A binder for this site on the DUF4262 domain-containing protein from Mycolicibacterium faces two kinds of chemistry at once: a strand edge with backbone groups to pair, and helices that mix aromatic and charged side chains. All structures and outcomes here are model predictions, so experiments might show something different.

Target sequence: MCWICDHPEATRQDYLDLLREKTFKRGWAVHYVEHARRPFGYTIGLSEAGLPELLITGLPPLMTSKLLNTVAEYMVDESKPSPGDTITLPDDWFAEFIEVSEPTAHLGFAVELCGRDIRALQVVWYDRHGHSPWCSEFNRGGPRQPVLGLRASPESA

Starting minibinder, 84 residues: DDDDKEYVYVRALYVDKDDYNIIEYEVKVYLDENGKLPSIEKFVSIANKIGSRQTDEPFEKPELTKSGLLIITTEKGEAVVFFL

Predicted structure:
Amino acid sequence: MCWICDHPEATRQDYLDLLREKTFKRGWAVHYVEHARRPFGYTIGLSEAGLPELLITGLPPLMTSKLLNTVAEYMVDESKPSPGDTITLPDDWFAEFIEVSEPTAHLGFAVELCGRDIRALQVVWYDRHGHSPWCSEFNRGGPRQPVLGLRASPESA
Amino acid sequence: DDDDKEYVYVRALYVDKDDYNIIEYEVKVYLDENGKLPSIEKFVSIANKIGSRQTDEPFEKPELTKSGLLIITTEKGEAVVFFL
């Protein structure tokens, strides 16, 4: 396939429009930001179906993509999680959802393709010992997992 | 040594063959002695360095528009896109 051959005068925006169109046909894409100080990834396109986008921090690109695709498929096919819900993912991953504060500040490429009217849930993964990033023992005190919002509380407060 | 050479950061996207995954990079690219971007062959080299994390397929097919959109693809359709 040679998109450029058919579009020799293509601009940056023309290419972004192509990606947007492909993403709409498919349902979502996974975008990963390697150049950030703390790399992270998120979905683009779920918001067009009225669903929140999904975000993961603190994992490498392939694992981020695997987990985000798995959760996205579950959300589309089964049930949309709420903040505070937990899920068990393949290979014994355990995770908790939180609402992302200011999603337009983090999901820059989703804003470029789909606009600023988006919500996002972070898939907050637990380490292999079952510690959440709010626990001081997370990763045995090693690298943190940035959490881009407030942990949901049960009804009490 | 590297502190003496001029460079720019170039935004690059790796896009898999099915457009399921996009990985955004900020690539440090050294300028030539005239302050200009290096040859397309250098960008092919960078694309293969980036892409080797994702695929064993070589990036061999550069296409450049007049507006500076450079797309380098594999036979199977993976792409690295530079916004020059």
């Amino acid at each position: 396939m040679c998109w450029i051959c058919d579009h020799p005068e293509a601009t940056r925006q023309d290419y972004l429009d192509l990606l947007r169109e492909k993403t709409f046909k498919r349902g979502w894409a996974v975008h990963y930001v390697e150049h950030a100080r703390r790399p992270f990834g998120y979905t683009i396109g779920l918001s067009e179906a009225g669903l929140p986008e999904l975000l993961i921090t603190g994992l490498p690109p392939l694992m981020t993509s695997k987990l985000l695709n798995t959760v996205a498929e579950y959300m589309v096919d089964e049930s949309k999680p709420s903040p505070g819900d937990t899920i068990t993912l393949p290979d014994d991953w355990f995770a908790e959802f939180i609402e992302v504060s200011e999603p337009t500040a983090h999901l820059g490429f989703a804003v470029e393709l789909c606009g600023r009217d988006i919500r996002a849930l972070q898939v907050v993964w637990y380490d292999r010992h079952g510690h959440s990033p709010w626990c001081s023992e997370f990763n045995r005190g090693g690298p943190r997992q940035p959490v881009l919002g407030l942990r949901a509380s049960p009804e009490s407060a | 040594d590297d502190d003496d050479k001029e460079y720019v950061y170039v935004r690059a996207l790796y896009v898999d063959k099915d457009d399921y995954n996009i990985i955004e990079y900020e690539v440090k690219v050294y300028l030539d002695e005239n302050g200009k971007l290096p040859s397309i062959e250098k960008f092919v080299s960078i694309a293969n360095k980036i892409g080797s994390r994702q695929t064993d397929e070589p990036f061999e097919k550069p296409e450049l528009t007049k507006s500076g959109l450079l797309i380098i693809t594999t036979e199977k359709g993976e792409a690295v896109v530079f916004f020059l």

Each variant is built on the template, the best design so far, and compared with it. Target residues are always identified as such; all others belong to the binder.

## Variant 1

In the event of I23->Y + I71->Y, affinity will probably decrease. In the template, I23 on strand 2 rests against target Y32, and I71 on strand 4 meets target W3, I4 and Y15. Tyrosines may crowd these spots, but the variant cannot be placed reliably, and neither swap can be singled out.

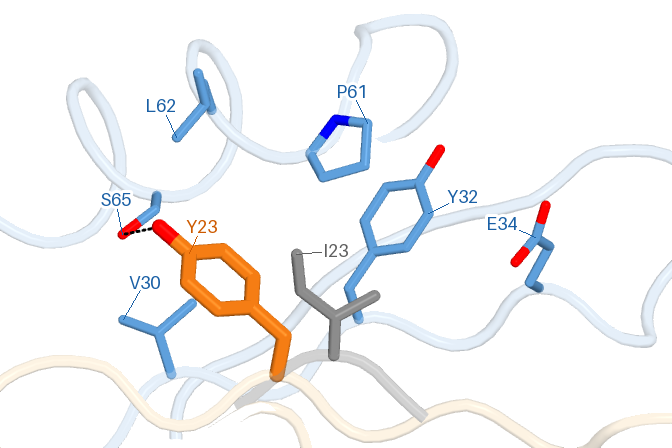
I23->Y near target Y32, E34 and P61, with the old side chain gray, the new one orange and target residues blue. Dashes in these pictures mark polar contacts in a single prediction; the text goes by what most predictions agree on, which may be fewer bonds.

## Variant 2

For S67->K, the predicted outcome is a large loss of affinity. The small loop serine hydrogen-bonds to the backbone of target A10. A long, positive side chain may be unwelcome here, though without a dependable bound structure the cause stays open.

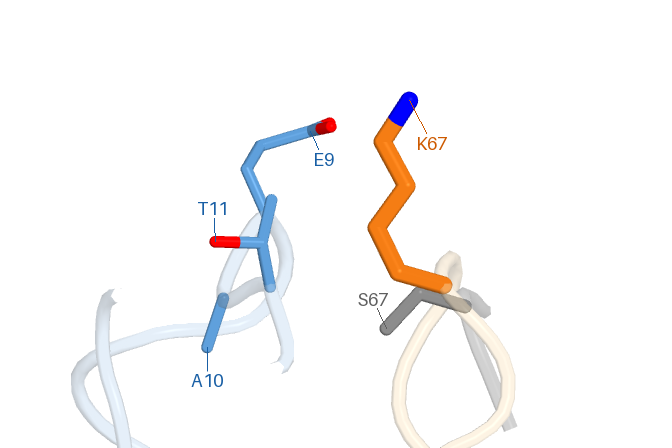
S67->K beside target E9, A10 and T11.

## Variant 3

If N21->S + L69->E is introduced, binding is expected to suffer badly. Loop residue N21 hydrogen-bonds to target S65, while L69 on strand 4 lies against target Y15. The new contacts are uncertain. Burying a carboxylate beside a ring is usually costly, but shortening residue 21 could also matter.

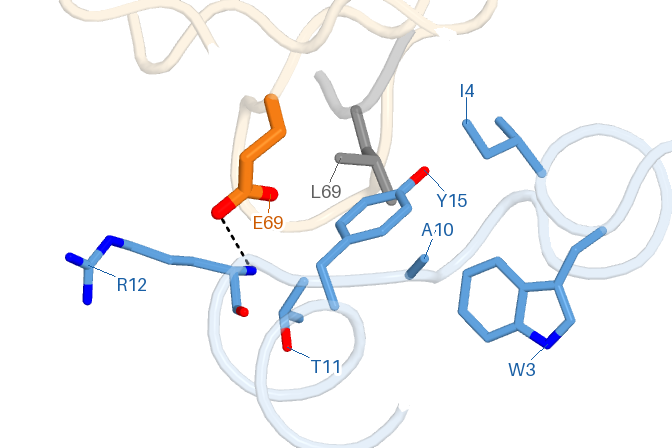
L69->E among target W3, I4 and Y15.

## Variant 4

With E63->M, the modelled complex seems about as tightly bound, so the template stays. On strand 3, glutamate touches target C2, I4 and C5; methionine trades target C2 for P8. Elsewhere, S67 reaches target T11, and I71 leaves target W3 and Y15. These gains and losses may cancel.

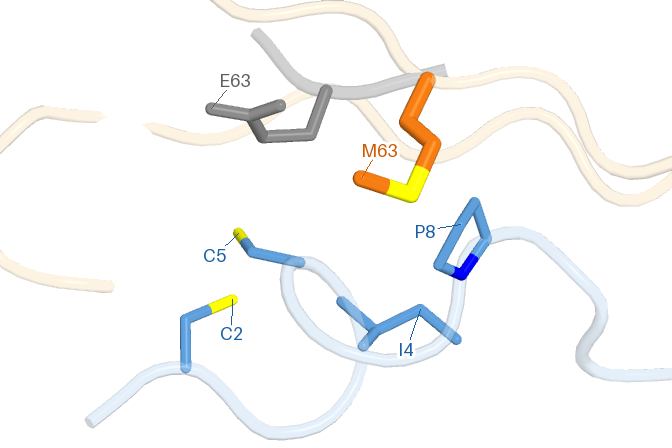
E63->M beside target C2, I4, C5 and P8.

## Variant 5

With R11->P + N21->D, affinity is predicted to fall. R11 on strand 1 contacts target F109 and forms a salt bridge with target E112. No convincing complex emerges. Proline could disturb the strand by removing a backbone NH, while aspartate adds a charge beside target S65.

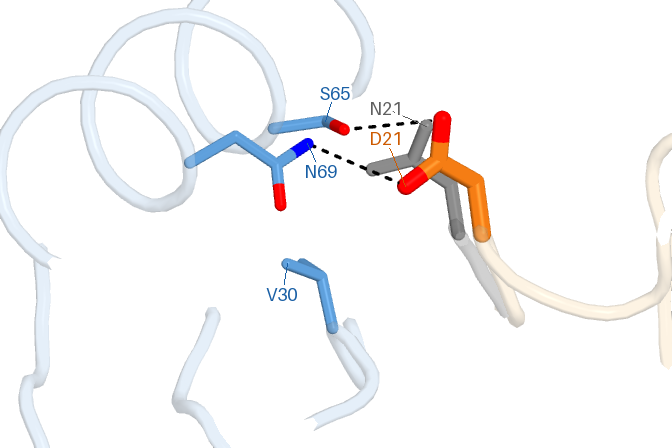
N21->D near target V30, S65 and N69.

## Variant 6

For R11->L, the prediction is a gain of affinity, and this becomes the template. Leucine gives up the salt bridge to target E112 but still lies against target F109, and S67 picks up target T11. A compact hydrocarbon apparently suits this aromatic neighbor better, and exposed salt bridges often contribute little because water competes for both charges.

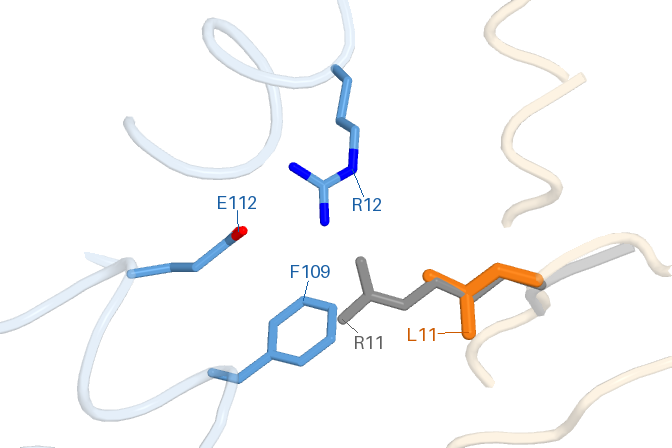
R11->L with target R12, F109 and E112.

## Variant 7

If E24->M + F83->Q is introduced, the computed verdict is severe impairment. E24 on strand 2 hydrogen-bonds to target H31 and H35, and its backbone pairs with target Y32 and E34. F83 on strand 5 leans on target R12 and Y15. The variant's placement is unresolved, but it removes both a histidine partner and an aromatic ring, and either could hurt.

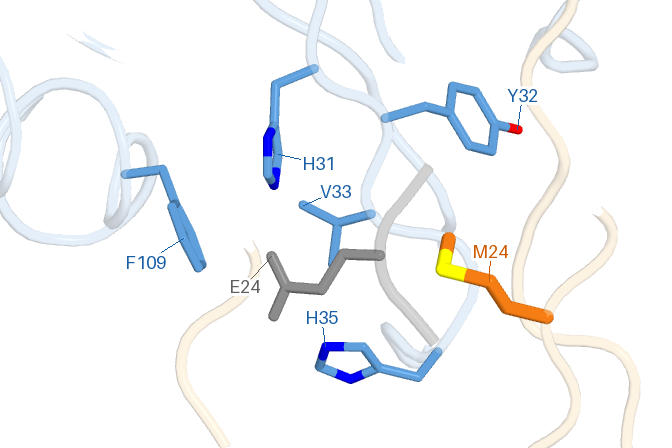
E24->M overlaid on the template's pose, near target H31, H35 and F109.

## Variant 8

With L13->Y + I71->Y, the predicted complex seems more loosely bound. On strand 1, Y13 keeps leucine's contact with target F109 and adds target H31. Y71 retains target I4 and Y15, but both it and L69 lose target W3. That loss may outweigh the added contact, although the swaps are not tested separately.

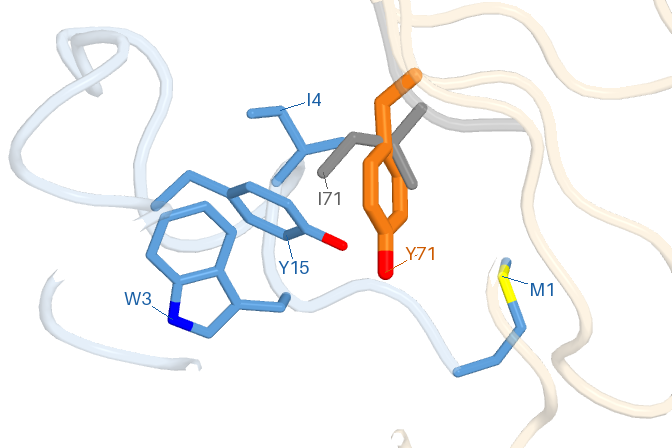
I71->Y beside target W3, I4 and Y15.

## Variant 9

After F83->Y, affinity is expected to drop sharply. The ring stays against target R12 but leaves target Y15. T65 also loses its hydrogen bond to target A10, S67 its contact with target T11, and L69 its contact with target W3. Accommodating one hydroxyl seems to unsettle the whole patch.

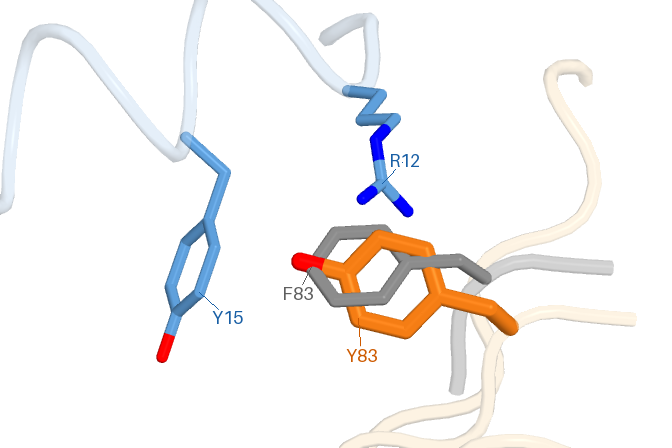
F83->Y with target R12 and Y15.

## Variant 10

For E24->I, the predicted outcome is a steep loss of affinity. Isoleucine cannot replace glutamate's hydrogen bonds to target H31 and H35, and no reliable binding geometry is found. This lone swap suggests that hydrophobic contact with target V33 and F109 is not enough.

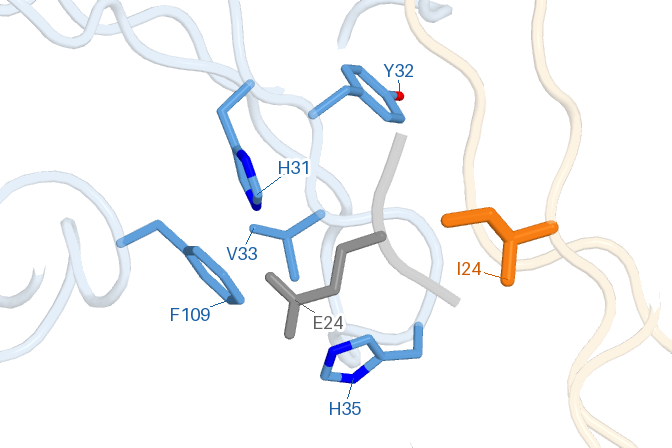
E24->I overlaid on the template's pose, among target H31, V33 and H35.

## Variant 11

If S67->Y is introduced, predicted binding hardly changes, and the template keeps serine. Tyrosine forfeits the hydrogen bond to target A10, keeps target T11 and adds contact with target E9, which loses its salt bridge to K66. New packing may compensate, so the missing hydrogen bond alone is unlikely to explain the lysine result.

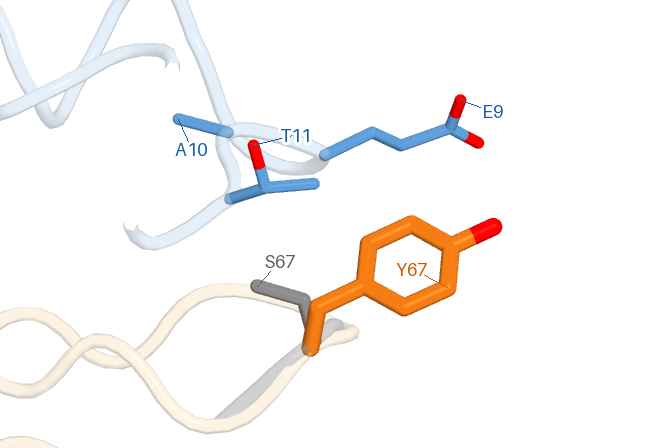
S67->Y beside target E9, A10 and T11.

## Variant 12

With V15->I + E24->K, the modelled complex seems far more loosely bound. V15 on strand 1 only grazes target Y15, whereas E24 engages both target histidines. The new contacts cannot be trusted. Losing glutamate is the likelier cause given E24->I, though V15->I may contribute.

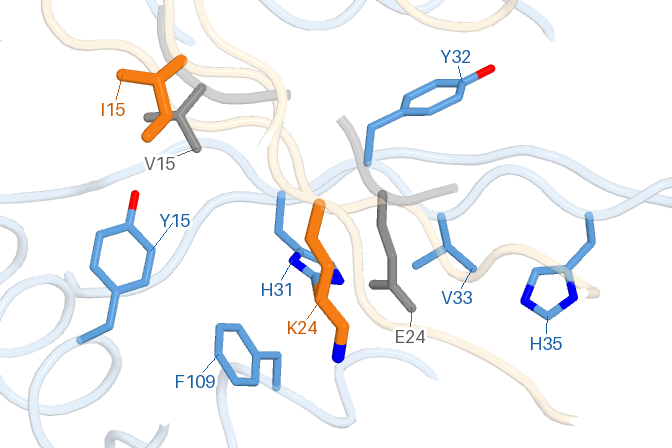
V15->I + E24->K with target Y15, H31 and H35.

## Variant 13

In the event of N21->D + V81->E, affinity is predicted to fall steeply. In the template, N21 bonds to target S65 and V81 on strand 5 touches target Y15. Both swaps put negative charge where it may have to shed water, but no credible complex is available to confirm this.

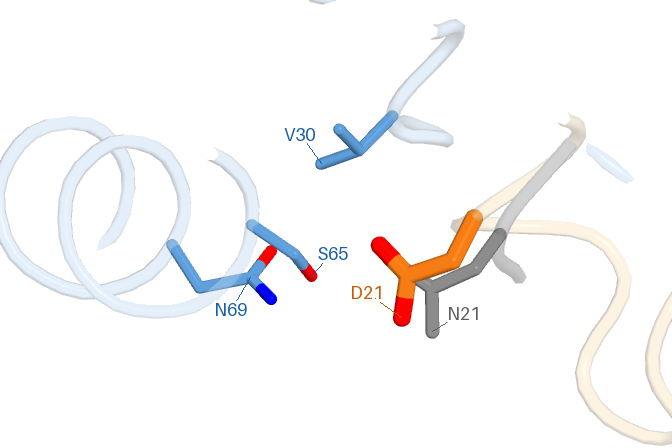
N21->D overlaid on the template's pose, near target S65 and N69.

## Variant 14

For Y20->F + Y25->R, the computed outcome is a gain of affinity, and both swaps enter the template. Loop residue F20 preserves tyrosine's contact with target R26 and backbone bond to target V30. On strand 2, R25 still touches target E34 and now forms a salt bridge with it, while I23 also reaches that glutamate. Charge pairing is a plausible reason, but neither swap is isolated.

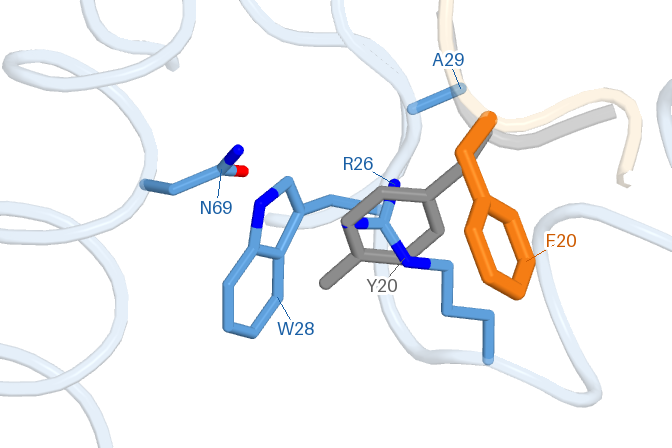
Y20->F near target R26, W28 and N69.

## Variant 15

If D19->W is introduced, binding is expected to be greatly impaired. The loop aspartate forms a salt bridge with target K22, and the variant finds no well-defined position. Tryptophan removes the charge, but it may also simply be too bulky for this loop.

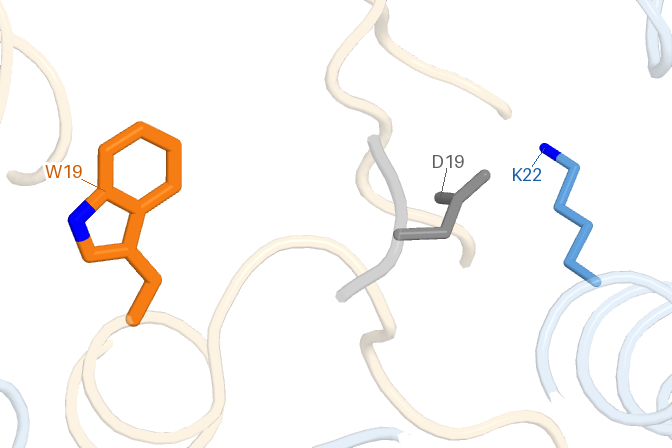
D19->W overlaid on the template's pose, beside target K22.

## Variant 16

With D19->G + F20->Y, the predicted complex seems more tightly bound, and both swaps are kept. Glycine gives up the salt bridge to target K22, and its backbone bonds to target R26 and V30. Y20 still touches target R26, adds target N69, and moves its backbone bonding from target V30 to target S65 and N69.

The binder shifts: L11 meets target W3, V15 meets target K22, and L13 exchanges target F109 for Y15. N21 loses its hydrogen bond to target S65, and E24 its packing against target H35. Glycine's flexibility may permit the shift, although the swaps act together. Evidently the salt bridge at 19 is dispensable in this arrangement.

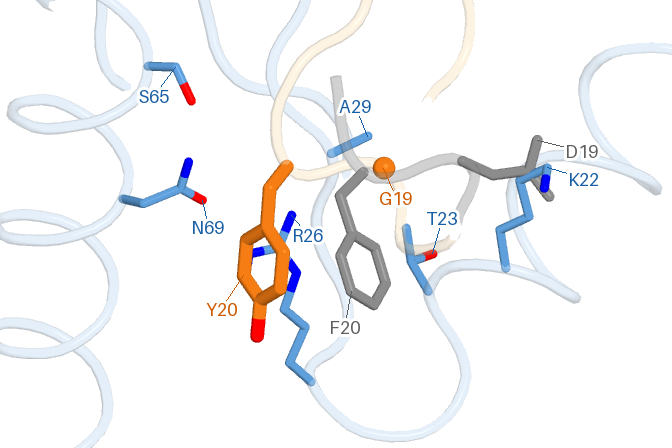
D19->G + F20->Y among target K22, R26, S65 and N69.

## What the target wants

The best design overall is variant 16, predicted to bind far better than the start, with a confidently modelled interface. It carries R11->L + D19->G + Y25->R, position 20 having returned to tyrosine.

Final sequence: DDDDKEYVYVLALYVDKDGYNIIEREVKVYLDENGKLPSIEKFVSIANKIGSRQTDEPFEKPELTKSGLLIITTEKGEAVVFFL

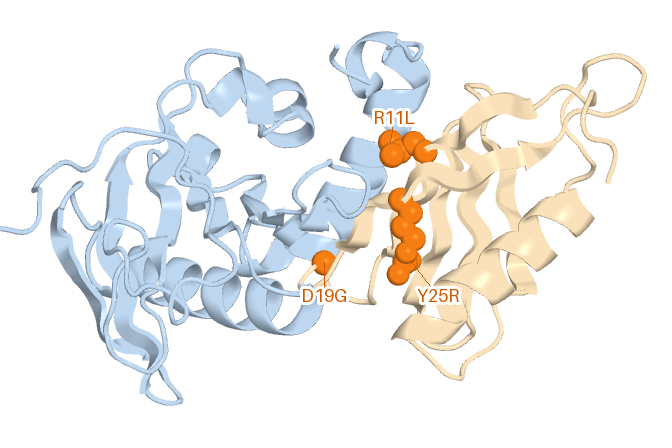
The final complex, target pale blue and binder pale orange, with side chains that differ from the start as orange spheres.

The predictions favor a binder whose I22 and E24 pair through their backbones with target V30, Y32 and E34. Along that strand they favor glutamate at 24 for target H31 and H35, and probably arginine at 25 for target E34. Around it, they favor leucine at 11, a small, flexible residue at 19 alongside Y20, and phenylalanine at 83, which ends up among target W3, Y15 and F109.

They disfavor hydrophobic or positive replacements at 24, tryptophan at 19, lysine at 67 and a ring hydroxyl at 83. Acids at 21, 69 and 81, proline at 11 and tyrosine at 71 also look unfavorable, though that evidence comes only from paired swaps.